# Reshaping a minibinder against a Paenibacillus PilZ domain-containing protein

The surface this binder covers is a patchwork of strands and loops, where hydrophobic side chains lie beside lysine and arginine. It belongs to a PilZ domain-containing protein from Paenibacillus, and the 92-residue minibinder meets it with strands and loops of its own.

Target sequence, possibly a single domain of the protein: MERKLNKVRRNVVRIRIWGGVKADVAISEINGMAVDTKSASVLIQDISPEGMQFLTYLRFPVSQDYRIRINLSFGEWQFSLAGHVNWRRLDENQYLHGCEFTPDPGIRRALSAALKEKLRLMIPEQQRIYELYRRVLDASQETAASVIDKRQ

Starting binder: MEIKKEIKGDFLIVKVKLDDDEKPQDFQEIFSVDIDGKKIQLVLWIEADEKGKPINVDLSKSKSGNYKFKAKDYKFDPKKREYTLIFEIEKE

In silico complex, binder last:
Amino acid sequence: MERKLNKVRRNVVRIRIWGGVKADVAISEINGMAVDTKSASVLIQDISPEGMQFLTYLRFPVSQDYRIRINLSFGEWQFSLAGHVNWRRLDENQYLHGCEFTPDPGIRRALSAALKEKLRLMIPEQQRIYELYRRVLDASQETAASVIDKRQ
Amino acid sequence: MEIKKEIKGDFLIVKVKLDDDEKPQDFQEIFSVDIDGKKIQLVLWIEADEKGKPINVDLSKSKSGNYKFKAKDYKFDPKKREYTLIFEIEKE
Repeated sequence: MERKLNKVRRNVVRIRIWGGVKADVAISEINGMAVDTKSASVLIQDISPEGMQFLTYLRFPVSQDYRIRINLSFGEWQFSLAGHVNWRRLDENQYLHGCEFTPDPGIRRALSAALKEKLRLMIPEQQRIYELYRRVLDASQETAASVIDKRQ
Repeated sequence: MEIKKEIKGDFLIVKVKLDDDEKPQDFQEIFSVDIDGKKIQLVLWIEADEKGKPINVDLSKSKSGNYKFKAKDYKFDPKKREYTLIFEIEKE
């Protein structure tokens, strides 16, 4: 259904990470009390200004009673985000976790800008590859193909 | 996941039973204990092999706690799908 063809949705930029972006995730707070835990290196599957999905062999609990701290680098951008794990499912031999970020307008704006910058860098290269492919086949010009997946 | 915890003298005994859909591999879990009238928030981190045998067990605490927890013994019963963990409680 939603995984097949992207139909159309919404006003928020979401990017699927094809080459894999790593983040460090640690449980940082339980019931309002700070805790100092080890971080785990996880793989970001997709990300938006409001949240992310991350993949890891380490199962995290699903609960609103604790917060995670997420440290990630995105080109020249570095983010330290807080969030809650809202859901989890088994994905082969790993666990895919859905996380909603704690609202912070400044971080949200910065993350939105970083995501848009990454999209701009990707789109020109994808456009160029698409145009070269088209010239080999029929030499007509069409709307650029996009790797960016539009989904919830 | 079901967590049972008990304090006997200077030891914290934790039993963790996995649900049917939970793999006996690496996981974190949160819980709390009461020691000397103080509620201490804890994070359990278990590293295990594919059969569930624990390789490493770590227990982190909230910053307001005056206690240190040192793993003394840990094992996994695959038939019960249950970890039994023993930590020594040290007052800082």

All structures and outcomes here come from computation, so they are plausible predictions that no measurement has verified. Each mutant is built on the incumbent, the best design so far, and its changes are carried forward only if it takes over that role.

## K61->P

Binder K61, in strand 5, only grazes target V35 and D36. The K61->P mutant has higher predicted affinity than the starting design and becomes the incumbent.

Proline grazes the same residues. Elsewhere, binder D58 gains a salt bridge to target K38, while binder E22 loses one to target R88. Proline may help by restricting the local backbone.

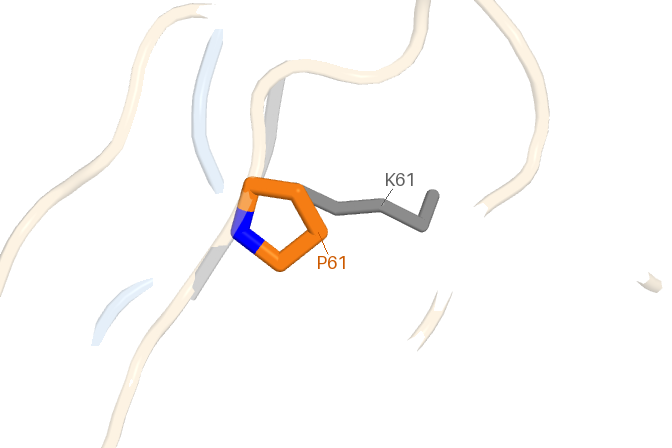
K61->P, with the old side chain gray and the new one orange; target residues, blue in other close-ups, are too distant to appear. Throughout, dashed lines are the polar contacts of just the one model drawn; the description keeps to bonds found in a majority of the models.

## S64->D

Binder S64 sits in a loop, just brushing target M33. Introducing S64->D leaves predicted affinity about the same, so the incumbent stays.

Aspartate rests against target M33, and binder V43 reaches target V35, but binder S62 loses its contact with the methionine. These shifts may cancel.

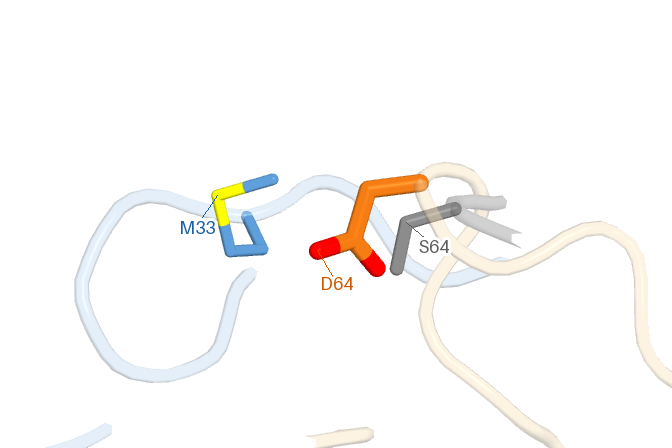
S64->D beside target M33.

## Q28->F

Binder Q28, in strand 3, lies against target I27 and L58 and shares a backbone hydrogen bond with target R59. With Q28->F in place, the binder is predicted to bind far more loosely, and the change is dropped.

The ring keeps those contacts and adds target F60, P61 and Y66, but binder K23 loses its hydrogen bond to target R59. Accommodating so much bulk may disturb the neighbouring interface.

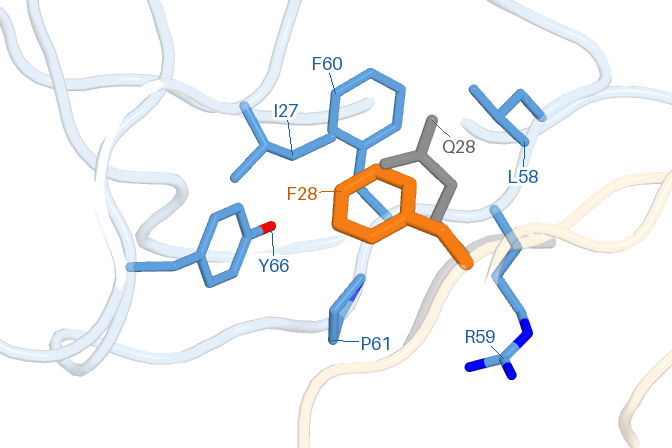
Q28->F among target I27, L58, R59, F60, P61 and Y66.

## Q41->G

Binder Q41, in strand 4, touches target I30 and M33 and hydrogen-bonds to target N31. The Q41->G mutant has a computed affinity similar to the incumbent's and is set aside.

Glycine gives up nearly all those contacts. New ones elsewhere, including a hydrogen bond from binder S60 to the backbone of target D36, may compensate.

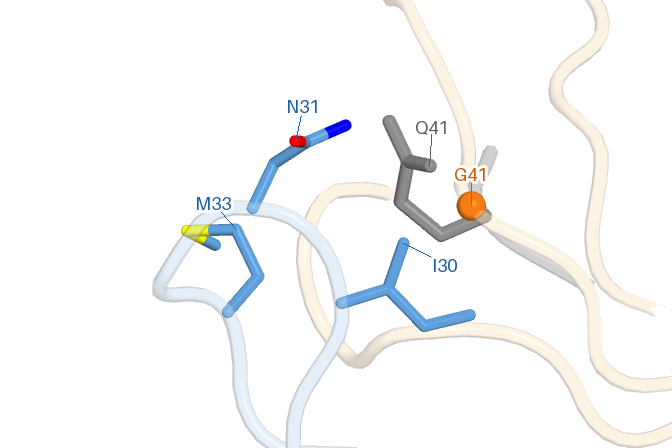
Q41->G with target I30, N31 and M33.

## F27->W

Binder F27, in strand 3, leans on target R59. Introducing F27->W roughly conserves modelled affinity, and phenylalanine stays.

Tryptophan meets the same arginine, suggesting that either aromatic face serves. That arginine also gains a salt bridge with binder E22 and loses its hydrogen bond with binder K23.

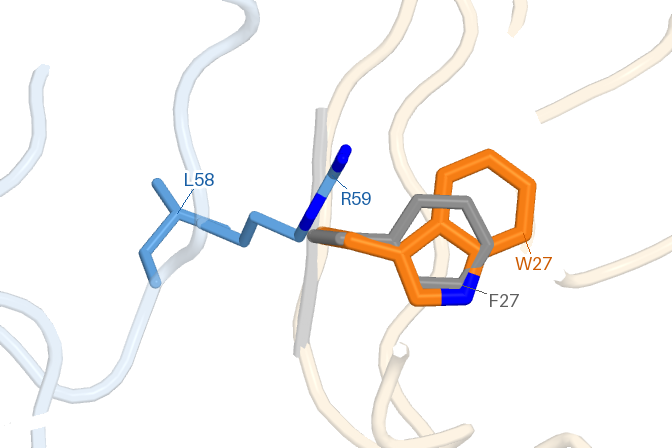
F27->W beside target L58 and R59.

## I30->H

Binder I30, in strand 3, nestles against the target's own I30 and Y66. Once it carries I30->H, the binder is expected to bind far more weakly, so isoleucine remains.

Histidine keeps both partners and adds target D65. The likely problem is chemistry: a polar ring is a poor substitute for an aliphatic side chain on a hydrophobic patch.

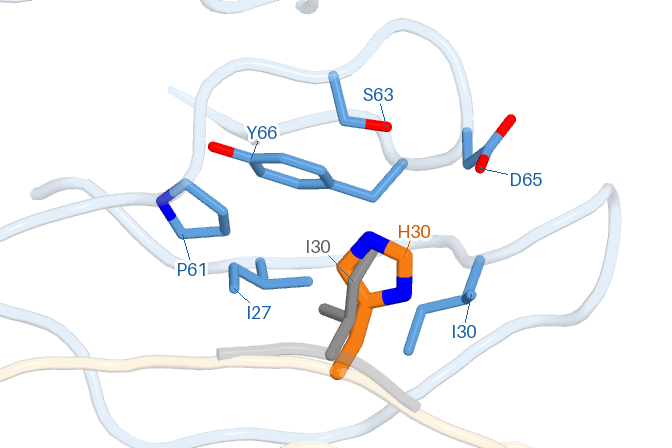
Binder I30->H amid target residues including I30, D65 and Y66.

## Q41->F

This change puts a ring where binder Q41 meets target I30, N31 and M33. The mutant's predicted affinity is close to the incumbent's, and it is not kept.

Phenylalanine lies against all three residues without the hydrogen bond. Nonpolar contact may make up for the lost polar one.

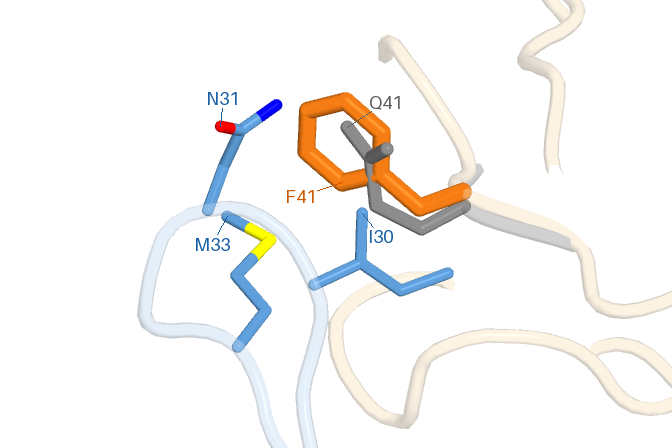
Q41->F with target I30, N31 and M33.

## E47->K

Binder E47, in strand 4, forms a salt bridge with target K38. Reversing its charge with E47->K leaves computed affinity essentially intact, and the incumbent stands.

Lysine finds no lasting partner on the target. The original bridge appears dispensable, perhaps because binder D58 also pairs with target K38.

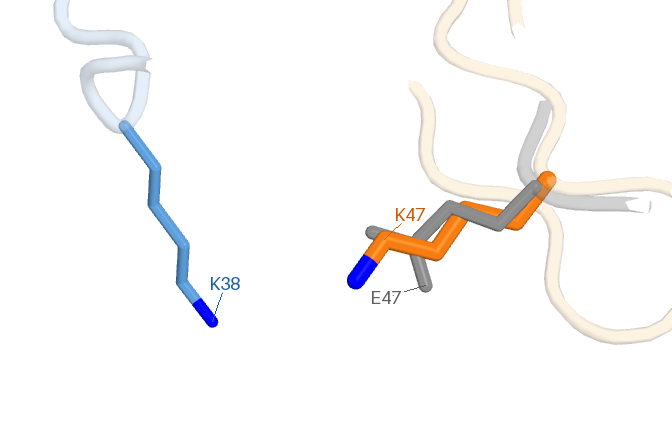
E47->K near target K38.

## E29->Q and N56->D

Binder E29, in strand 3, rests on target P61, while binder N56, in strand 5, skims target K38. With both changes in place, the binder is predicted to bind much as before, and neither is retained.

Each new side chain makes only glancing contact with the old partner, and binder D58 loses its bridge to target K38. The two changes could each be neutral or could offset one another.

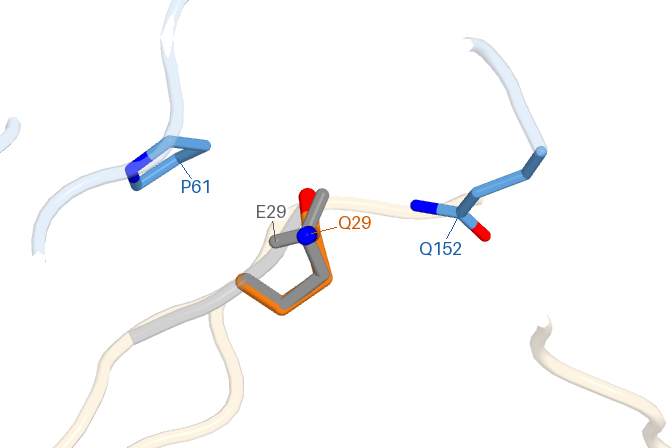
E29->Q with target P61 and Q152.

## Q41->I

Isoleucine replaces binder Q41, the neighbour of target I30, N31 and M33. This mutant's predicted affinity falls far below the incumbent's, and it is discarded.

Its placement on the target is too uncertain for contacts to explain the result. Since glycine and phenylalanine are tolerated, branching next to the backbone is a possible cause, though only a guess.

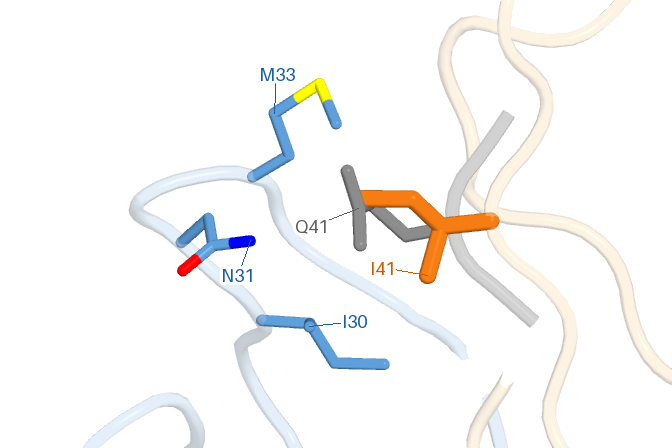
Q41->I with target I30, N31 and M33.

## K39->Y

Binder K39, in strand 4, scarcely reaches target M33. Introducing K39->Y reduces predicted affinity, so lysine stays.

Tyrosine is equally peripheral, and binder V43 gains contact with target V35. Nothing in these contacts accounts for the decline.

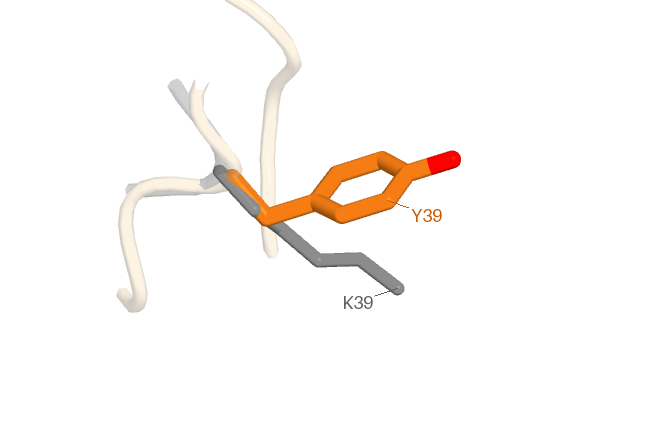
K39->Y, with no target residue close enough to draw.

## Q25->G

Binder Q25 lies in a loop, in marginal contact with target N93. Once Q25->G is made, the binder is predicted to bind more tightly. The new incumbent carries both K61->P and Q25->G.

Glycine has no persistent target contact, and binder E29 leaves target P61, so the contacts offer no explanation. Glycine's backbone freedom may let the loop settle with less strain.

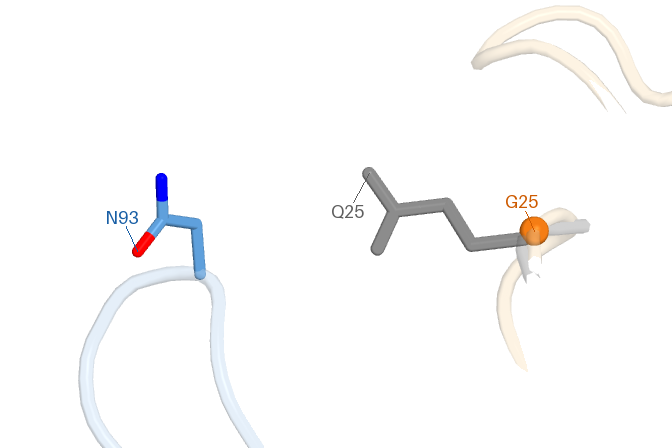
Q25->G near target N93.

## L18->E and Q28->R

Binder L18, in a loop, grazes target R59, while binder Q28 touches target I27 and L58 and pairs with the backbone of R59. The double mutant has far lower modelled affinity than the incumbent and is rejected.

Binder E18 forms a salt bridge with target R59, and binder R28 adds contact with target F60 and a hydrogen bond to the backbone of target K38. However, binder K23, D26 and D58 lose their contacts with target L90, L58 and K38, respectively. Placing a long, charged side chain among hydrophobic ones may be costly, but neither change is tested alone.

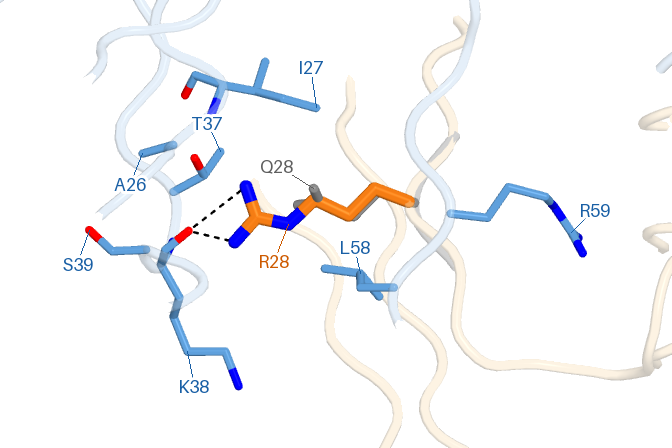
Q28->R amid target residues including I27, K38, L58 and R59.

## K23->Y

Binder K23, in a loop, lies against target L90 and hydrogen-bonds through its backbone to target R59. Introducing K23->Y compromises predicted affinity, and the incumbent holds.

Tyrosine preserves both interactions, leaving the loss unexplained by contacts.

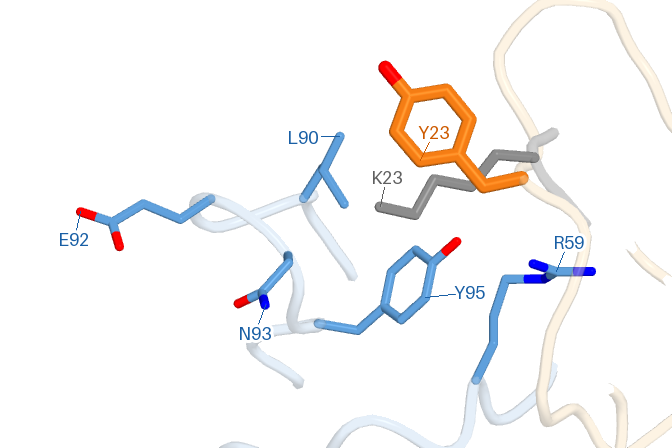
K23->Y with target R59, L90, E92, N93 and Y95.

## Q28->L and S60->Y

Binder Q28 sits against target I27 and L58, while binder S60, in strand 5, only brushes target V35, D36 and T37. With both changes made, the binder is expected to bind more tightly and becomes the incumbent.

Leucine keeps glutamine's contacts, including the backbone bond to target R59, and adds target F60. Tyrosine settles against target T37 and K38. Leucine may suit this hydrophobic site by avoiding phenylalanine's bulk and arginine's charge, while tyrosine offers a broad face to the target's loop. Either change, or both, could supply the gain.

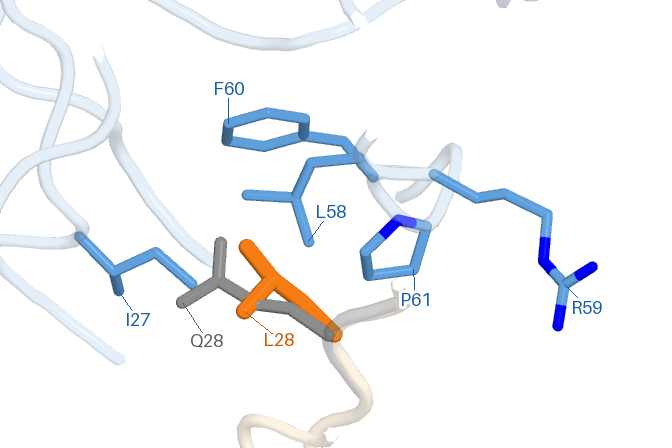
Q28->L among target I27, L58, R59, F60 and P61.

## Q41->E

Binder Q41 still touches target I30 and M33 and hydrogen-bonds to target N31. The Q41->E mutant roughly matches the incumbent in predicted affinity and is not carried forward.

Glutamate retains these interactions and also rests against target N31. Its close resemblance in shape to glutamine probably explains the tolerance.

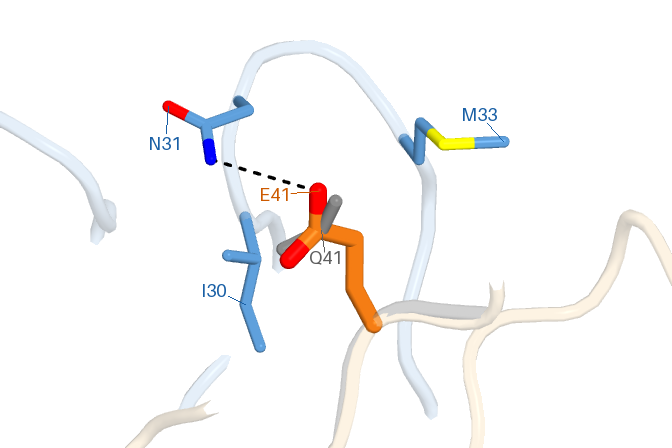
Q41->E with target I30, N31 and M33.

## The resulting design

The best design combines K61->P, Q25->G, Q28->L and S60->Y. Its interface is modelled with confidence, and it is predicted to bind far better than the starting binder.

Final binder: MEIKKEIKGDFLIVKVKLDDDEKPGDFLEIFSVDIDGKKIQLVLWIEADEKGKPINVDLYPSKSGNYKFKAKDYKFDPKKREYTLIFEIEKE

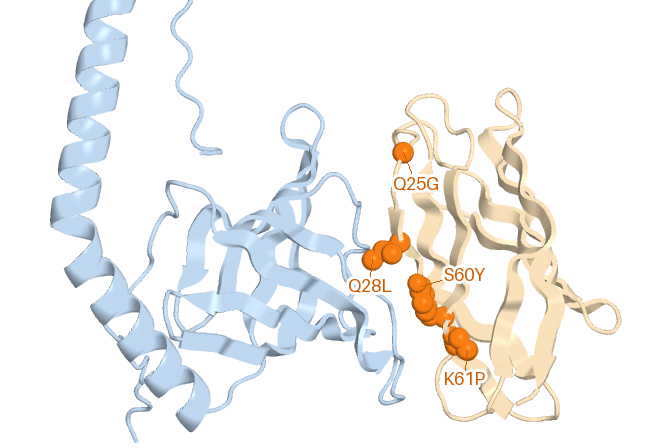
The final complex, with the target pale blue, the binder pale orange and the changed side chains as orange spheres.

## What this target wants

The predictions favor a binder that pairs its backbone with target R59 through positions 26 and 28 and covers the nearby hydrophobic patch with aliphatic side chains. Binder I30 meets target I30 and Y66, while binder L28 meets target I27, L58 and F60. That leucine is favored together with binder Y60, which covers target T37 and K38. Either phenylalanine or tryptophan serves at binder position 27. Binder V43 and W45 also make broad contact, though no mutant tests them.

At the binder's margins, the predictions favor glycine at 25, proline at 61, and lysine over tyrosine at 23 and 39. Its salt bridge at 47 appears optional, and position 41 accepts glutamine, glutamate, glycine or phenylalanine. The choices most strongly disfavored in the binder are histidine at 30, isoleucine at 41, phenylalanine at 28, and arginine at 28 combined with glutamate at 18.